Biochemist: The target is a DUF4296 domain-containing protein from Bacteroidota, possibly just one domain of it: MKKALVVGLVLLSVVSCNKETPVEKSISNYVQTSFKDPSSYEKISIAVLDTVTVAKKIKTYEDRGVSHEQFDNEPKDKFLYYTISHKYRANNSFGALMIYDDIVSMDKDLKITGSHSVDE

The starting binder is a nanobody: QVQLVEYGGGSVQAGGYLRLSCVASGSTSSIYETGWYRQAPGKERELVASITSNGRTGYADSVKGRFTISRDNAKNTVYLQMNSLKPEDTAVYYCAAPLSENLDQVYWGQGTQVTVSS

Predicted starting complex, target first:
């Protein structure tokens, strides 16, 4: 219970603490439209973790020892998606306020294309 | 029509680890979210971790970073990996699954004791 007003001056924001970044706005809209109890939502942090390219996917496949043929004719610097860290509190189905630590995927238009928990 | 059974409780020293299992049987396709509650003597039951049918996991502050919930849908089993255990984690641990978003209709397991000695 305190003001968790840590302004994430991440990408396109000025130092002013009143403006959401485009990534933050996309996540905020998703919370309002898709969470069961949006009023319980409390952001902890949102951060871009990675910009995933064809080159990075090829390396991932090579590290796993699997074929990457579908990427062999693609430009190596071709954008695929962003990965975003989203940490927050929200009520779950039991009505309990819980901490979540999600990895969000976004396309080039910052639309959410997937989400999963960070847990190993 | 759903039965939940917990396994894996026991006694360990502080700093140790345990892994609990919650095996579900019956009409399990209706389970949207499964949780682990615990209740220490003289205290109210508290939810420490939960996982949804699509894999989203949540934790209470007191266990975040030490406990990990996971699931194996093929086995209808939810796991709680408990690392860096502390004496205050001593409790009976219960697996729970609500029938719906209405919390009045919750299936509970019988519980498994976890004891952490200093």
């Amino acid at each position: 219970m305190k003001k968790a007003l840590v302004v994430g001056l991440v990408l396109l924001s000025v130092v002013s603490c009143n403006k959401e970044t485009p990534v933050e706005k996309s996540i905020s809209n998703y919370v309002q439209t898709s969470f069961k109890d949006p009023s319980s939502y409390e952001k902890i942090s949102i951060a871009v973790l990675d910009t995933v390219t064809v080159a990075k996917k090829i390396k991932t496949y090579e590290d796993r020892g699997v074929s990457h043929e579908q990427f062999d004719n693609e430009p190596k610097d071709k954008f695929l998606y962003y990965t975003i860290s989203h940490k927050y509190r929200a009520n779950n189905s039991f009505g309990a306020l819980m901490i979540y630590d999600d990895i969000v995927s976004m396309d080039k238009d910052l639309k959410i294309t997937g989400s999963h928990s960070v847990d190993e | 029509q759903v039965q939940l059974v917990e396994y894996g409780g026991g006694s360990v020293q502080a700093g140790g680890y345990l892994r609990l299992s919650c095996v579900a049987s019956g009409s399990t396709s209706s389970i949207y979210e499964t949780g682990w509650y615990r209740q220490a003597p003289g205290k109210e039951r508290e939810l420490v971790a939960s996982i949804t049918s699509n894999g989203r996991t949540g934790y209470a502050d007191s266990v975040k970073g030490r406990f990990t919930i996971s699931r194996d849908n093929a086995k209808n089993t939810v796991y709680l990996q408990m690392n860096s255990l502390k004496p205050e984690d001593t409790a009976v641990y219960y697996c729970a699954a609500p029938l719906s978003e209405n919390l009045d209709q919750v299936y509970w397991g019988q519980g498994t004791q976890v004891t952490v000695s200093s």

How does it sit?

Structural biologist: It lies against the target's strands and neighboring loops. The structures and binding effects are all model predictions, so experiments might show something different. Numbering runs sequentially along each chain, without an antibody scheme.

The binder's E33, Y37, L47, A96 and P98 gather around target F94. Binder E33 also hydrogen-bonds to target S93, and binder S50 to target N92. In CDR2, R56 rests on target Y100, T57 bonds to target S117 and D119, and Y59 pairs backbones with target I99. Framework residues D61 and K64 form salt bridges with target R89 and D101, respectively.

Biochemist: Explain what the first mutation, T57K in CDR2, does to binding.

Structural biologist: It enhances predicted binding. Threonine's hydrogen bonds to target S117 and D119 give way to a lysine that lies against S117 and E120 and forms a salt bridge with D119. Binder Y32 loses its contact with target S93. A positive charge probably suits this acidic end of the target. This design becomes the baseline, the best so far, on which the next step builds.

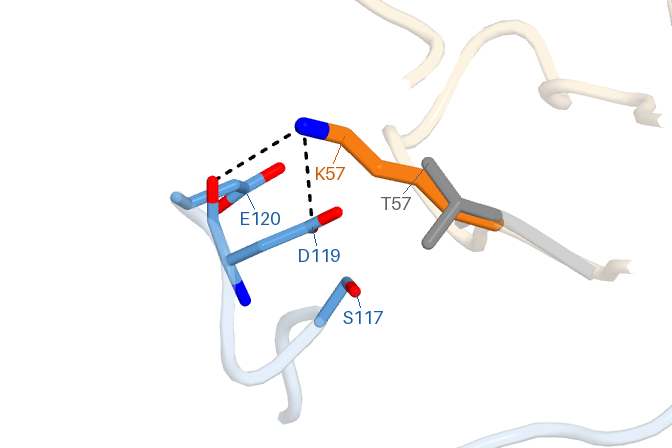
T57K beside target S117, D119 and E120, with the old side chain gray, the new one orange and target residues blue. Only one of the repeated predictions is pictured each time, with dashes for its possible hydrogen bonds; the text goes by what most predictions agree on, which may be fewer bonds.

Biochemist: If G58Q were the only difference from the baseline, would binding remain the same?

Structural biologist: No, it is predicted to fall sharply. This CDR2 glycine just grazes target M98, I99 and Y100, and with glutamine the binder has no reliable placement. There may be no room for a side chain so close to the strand. Glycine stays.

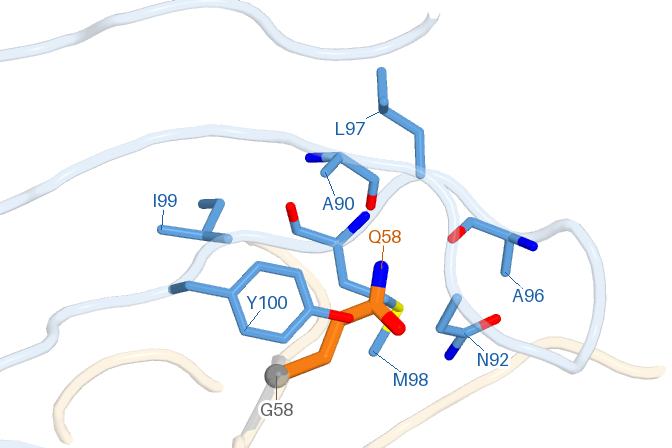
G58Q overlaid on the baseline pose, near target M98, I99 and Y100.

Biochemist: What's the verdict on G35I with K57S?

Structural biologist: Unfavorable: much weaker predicted binding, and the docking becomes uncertain. G35 in CDR1 sits at the fringe of target F94, where isoleucine might crowd the fit, while serine at 57 lacks the charge that paired with target D119. Either could be responsible, and neither is kept.

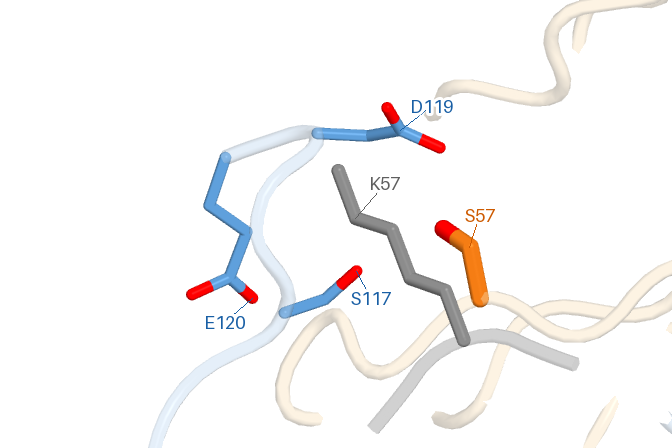
K57S with target S117, D119 and E120.

Biochemist: Does T28V impair binding?

Structural biologist: No, predicted binding is left about the same. Neither threonine nor the similarly sized valine makes lasting contact from this CDR1 position, so the hydroxyl seems to matter little. The baseline keeps threonine.

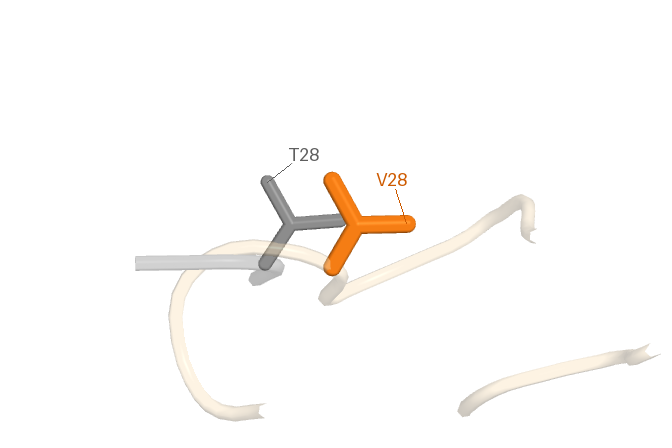
T28V, with no target residue close enough to be drawn.

Biochemist: Explain what T34Y, G58L and Y59P do together.

Structural biologist: They severely impair predicted binding, leaving no dependable pose. T34 in CDR1 only skims target F94, and leucine again puts bulk at 58. Y59 bonded to target D119 and to the backbone of target I99, but proline has neither a hydroxyl nor a backbone NH. Any of these could contribute, and all are dropped.

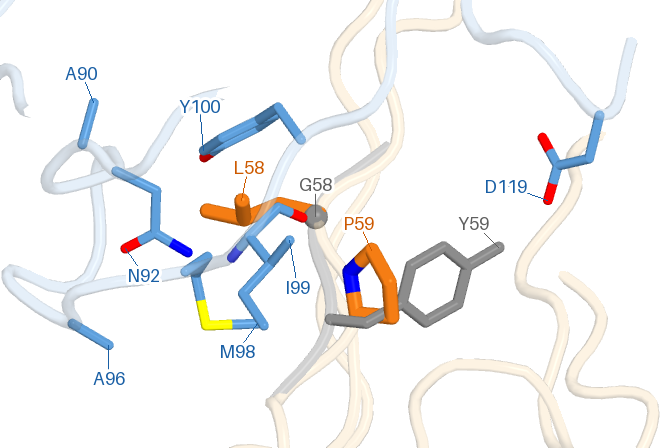
Y59P and G58L overlaid on the baseline pose, near target M98, I99, Y100 and D119.

Biochemist: With P98L and E101T in CDR3, would binding remain the same?

Structural biologist: No, it is predicted to increase. Leucine packs against target S93 and F94, as proline did. Threonine gives up the glutamate's salt bridge to target K36 and makes no stable contact. Elsewhere, binder Y32 regains target S93, and binder V106 reaches target F94. Better packing around that ring may outweigh the lost bridge, though neither mutation can be credited alone. Both join the baseline.

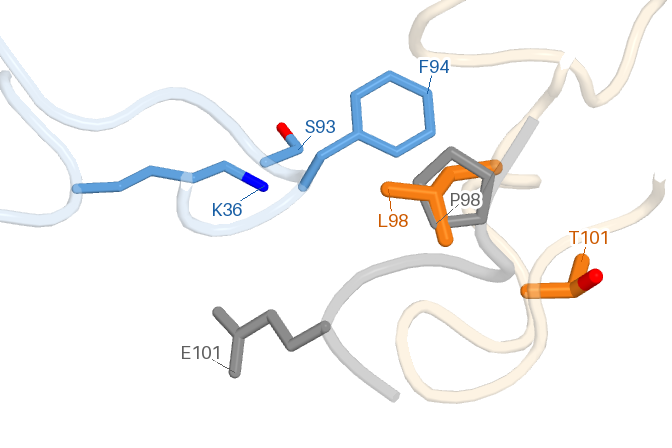
P98L and E101T with target K36, S93 and F94.

Biochemist: What's the verdict on E33T with R56I?

Structural biologist: Unfavorable: predicted binding is far weaker. Threonine in CDR1 still bonds to target S93 and touches F94, but loses the glutamate's hold on the S93 backbone and on N92. Isoleucine lies against target Y100, D102, S115 and H116, but cannot make the hydrogen bond that the baseline's arginine has to target Y88. Binder K64 also loses its bridge to target D101. The added packing apparently cannot replace these polar contacts, and the baseline stands.

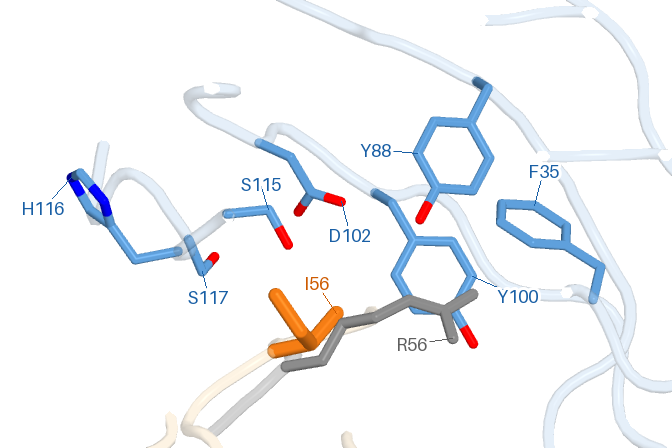
R56I among target Y88, Y100, D102, S115 and H116.

Biochemist: Does S50P impair binding?

Structural biologist: Yes, heavily, according to the prediction, which finds no convincing pose. This CDR2 serine hydrogen-bonds to target N92. Proline removes the hydroxyl and may also distort the binder's strand, so serine is retained.

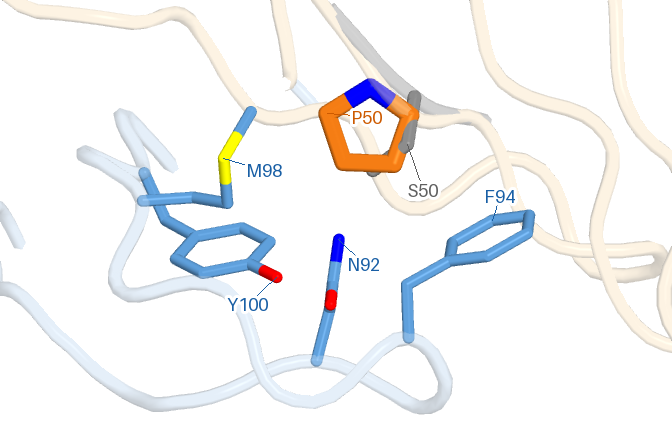
S50P overlaid on the baseline pose, near target N92, F94, M98 and Y100.

Biochemist: Explain the effect of S50D, R56Y and Y59H.

Structural biologist: They greatly impair predicted binding, and the binder's position becomes unclear. These CDR2 side chains had bonded to target N92, Y88 and D119, respectively. The replacements can all hydrogen-bond, but their reach and charge differ, and aspartate might end up buried. I can't apportion the loss, and none is carried forward.

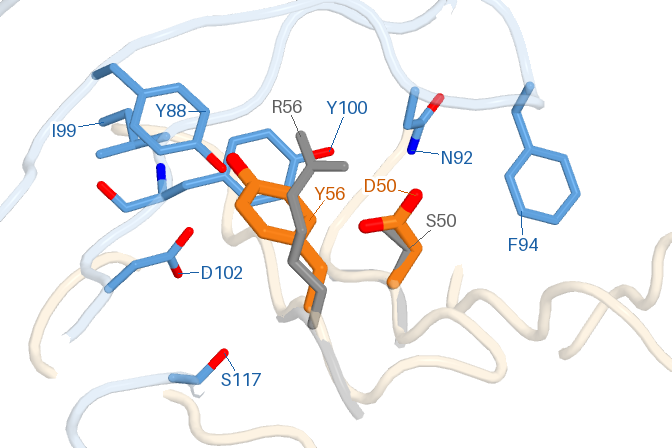
R56Y and S50D overlaid on the baseline pose, near target Y88, N92, F94 and Y100.

Biochemist: If Y32H, G55K and V106A were the only differences, would binding remain the same?

Structural biologist: No, it is expected to increase. In CDR1, histidine trades tyrosine's packing on target K36 and S93 for a hydrogen bond to S93. In CDR2, glycine only brushed target S117 and E120, whereas lysine bonds to S117 through its backbone. In CDR3, alanine gives up valine's contact with target F94. The new hydrogen bonds may explain the gain, but no mutation is isolated. All three enter the baseline.

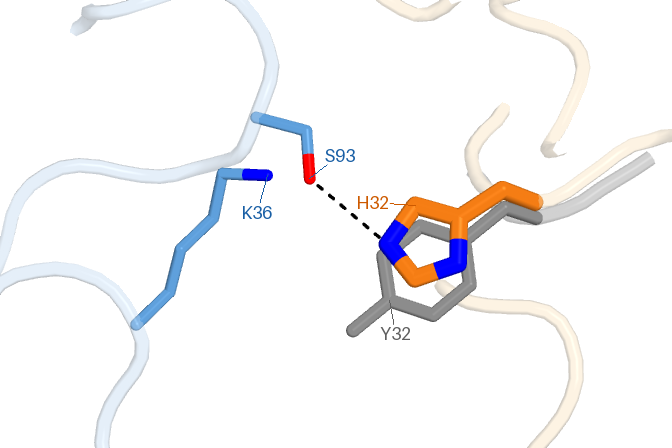
Y32H with target K36 and S93.

Biochemist: What's the verdict on R56Y, K57H and Y59R?

Structural biologist: Unfavorable: weaker predicted binding. Tyrosine at 56 leaves target Y88 and Y100 for D102, S115 and H116, hydrogen-bonding to S115. Histidine keeps the backbone bond to target S117 that lysine has by now, but not the bridge to D119. Arginine at 59 preserves the pairing with target I99 but also misses D119. Binder E33 gains a bond to target N92, while binder K55 and K64 lose their links to target S117 and D101. Letting go of D119 plausibly contributes. The baseline is unchanged.

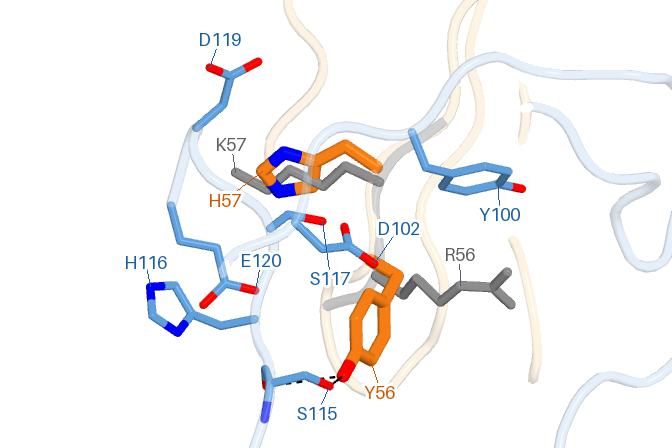
R56Y and K57H near target Y100, D102, S115, S117 and D119.

Biochemist: Does S50Y impair binding?

Structural biologist: Yes, predicted binding drops steeply, with no trustworthy placement. Tyrosine has a hydroxyl too, but on a large ring that probably cannot fit where serine meets target N92. Serine stays.

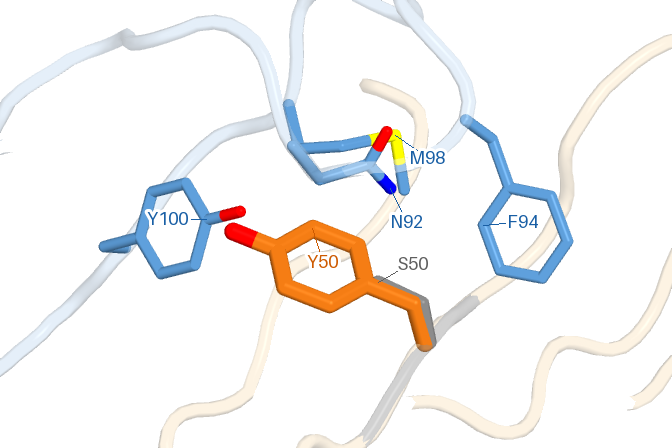
S50Y overlaid on the baseline pose, near target N92, F94, M98 and Y100.

Biochemist: Explain what K55G, K57T and L98P do.

Structural biologist: They badly impair predicted binding, and no clear pose emerges. The baseline residues held target S117, D119, S93 and F94. Each mutation restores a starting residue, and threonine removes the charge facing D119. Yet the starting design did dock with all three, so their effect may depend on the other changes made since. They are discarded.

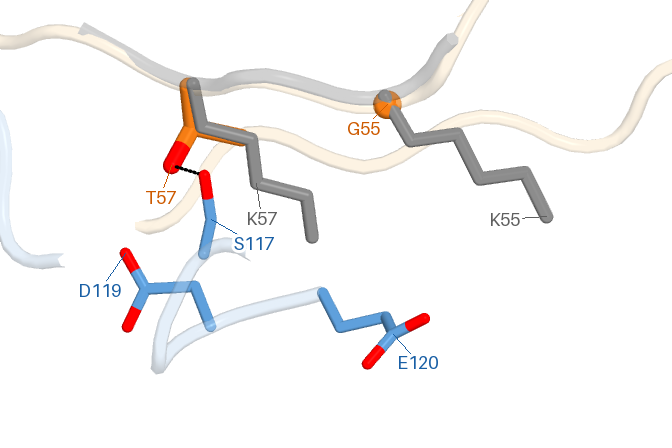
K57T and K55G with target S117, D119 and E120.

Biochemist: With only R56Y and L98A changed, would binding remain the same?

Structural biologist: No, it is predicted to decrease. Tyrosine again abandons target Y88 and Y100, settling against D102 and S115 and bonding to S115. Alanine still touches target F94 but no longer reaches S93. Either the shifted ring or the shorter side chain could be the cost, so R56 and L98 remain.

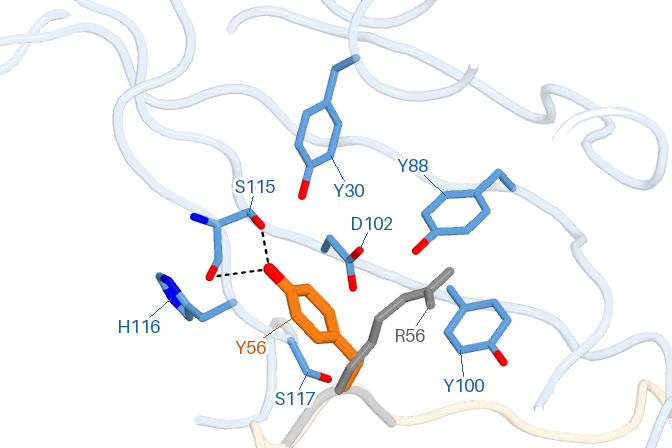
R56Y with target Y88, Y100, D102 and S115.

Biochemist: What's the verdict on S50I, R56I and A97I?

Structural biologist: Unfavorable: far weaker computed binding, without a credible pose. Isoleucine side chains cannot reproduce the hydrogen bonds from 50 and 56 to target N92 and Y88. A97 in CDR3 hardly meets target F94, and enlarging it might disturb the packing nearby. The effects can't be separated, and the set is dropped.

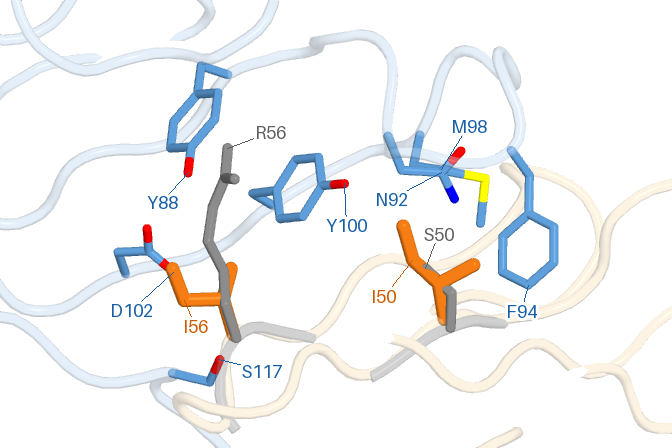
R56I and S50I overlaid on the baseline pose, near target Y88, N92, F94 and Y100.

Biochemist: Do T34F and G35P impair binding?

Structural biologist: Yes, the predicted loss is large, and the docking is unresolved. Both original CDR1 residues have only glancing contact with target F94, so lost contacts explain little. A bulky ring and a rigid proline might instead deform the surface that receives F94. Neither is kept.

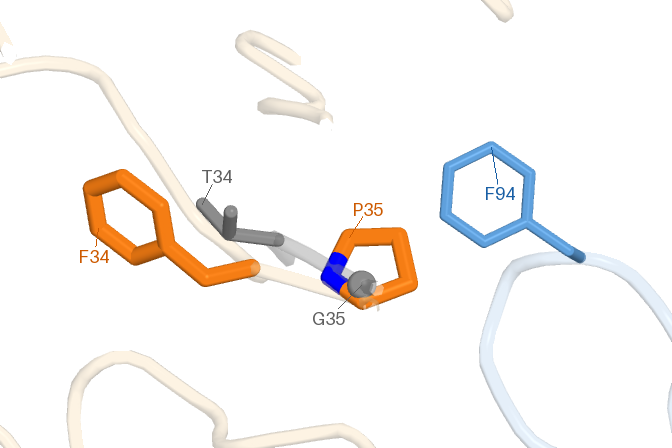
G35P and T34F beside target F94.

Biochemist: Explain the effect of R56G with Y59Q.

Structural biologist: It strongly impairs modelled binding, and the binder finds no assured position. Glycine removes the side chain that lay against target Y88 and Y100. Glutamine could still pair backbones with target I99, but may fall short of D119. The blame can't be divided, and the baseline holds.

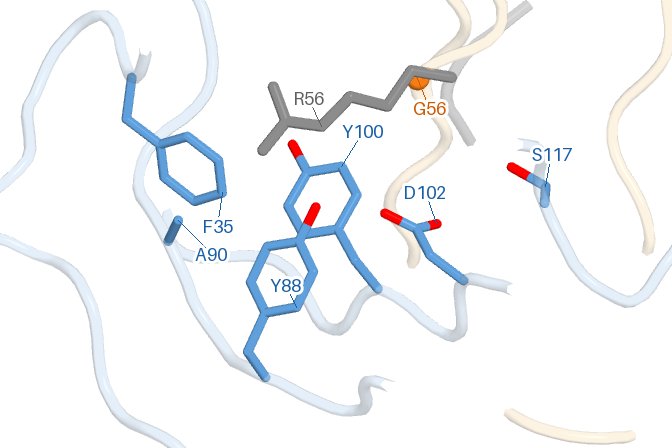
R56G overlaid on the baseline pose, near target Y88, Y100 and D102.

Biochemist: If K57L were the only difference, would binding remain the same?

Structural biologist: No, it is expected to decrease. Leucine keeps the packing and backbone bond at target S117 but cannot form a salt bridge with D119. Binder Y59 also loses its bond to D119, and binder K55 its bond to S117, though binder E33 gains one to target N92. As with T57K, this suggests that the positive charge matters. Lysine stays.

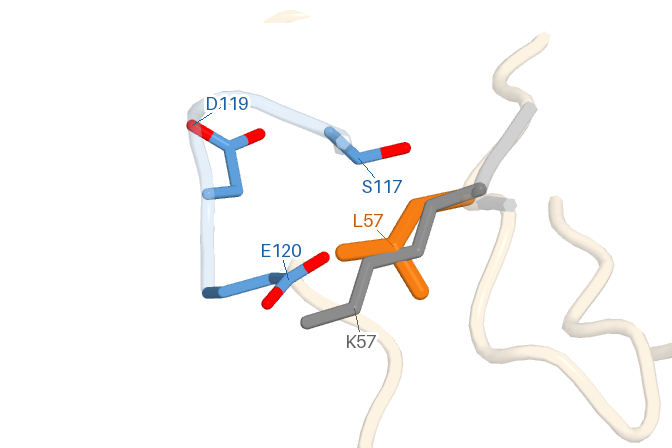
K57L with target S117, D119 and E120.

Biochemist: Which design is best overall?

Structural biologist: The one carrying Y32H, G55K, T57K, P98L, E101T and V106A, which has a confidently modelled interface and far better predicted binding than the start: QVQLVEYGGGSVQAGGYLRLSCVASGSTSSIHETGWYRQAPGKERELVASITSNKRKGYADSVKGRFTISRDNAKNTVYLQMNSLKPEDTAVYYCAALLSTNLDQAYWGQGTQVTVSS

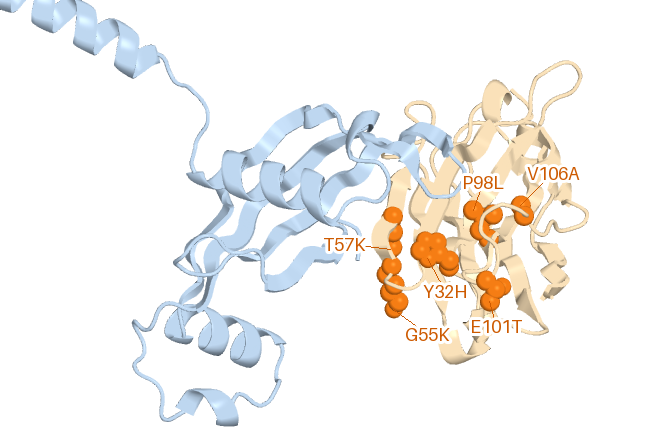
The final complex, with the target pale blue, the binder pale orange and side chains that differ from the start as orange spheres.

Biochemist: So what does this target want from a binder?

Structural biologist: The predictions favor a snug, largely hydrophobic seat for target F94, built from binder Y37, L47, A96 and L98, with E33 and H32 bonding to target S93. Along the strands, they favor the binder's Y59 pairing backbones with target I99, and its D61 and K64 complementing target R89 and D101, although those two were never varied.

Single mutations give the clearest preferences in the binder: lysine at 57 facing target D119, a small serine at 50 for target N92, and glycine at 58. Arginine at 56, against target Y88 and Y100, and tyrosine's side chain at 59, reaching target D119, also look worth keeping, but were only changed alongside other residues.

The predictions argue against bulk or proline at binder position 50, added bulk at 58, and an uncharged side chain at 57. With less certainty, they also disfavor large or rigid residues at 34 and 35.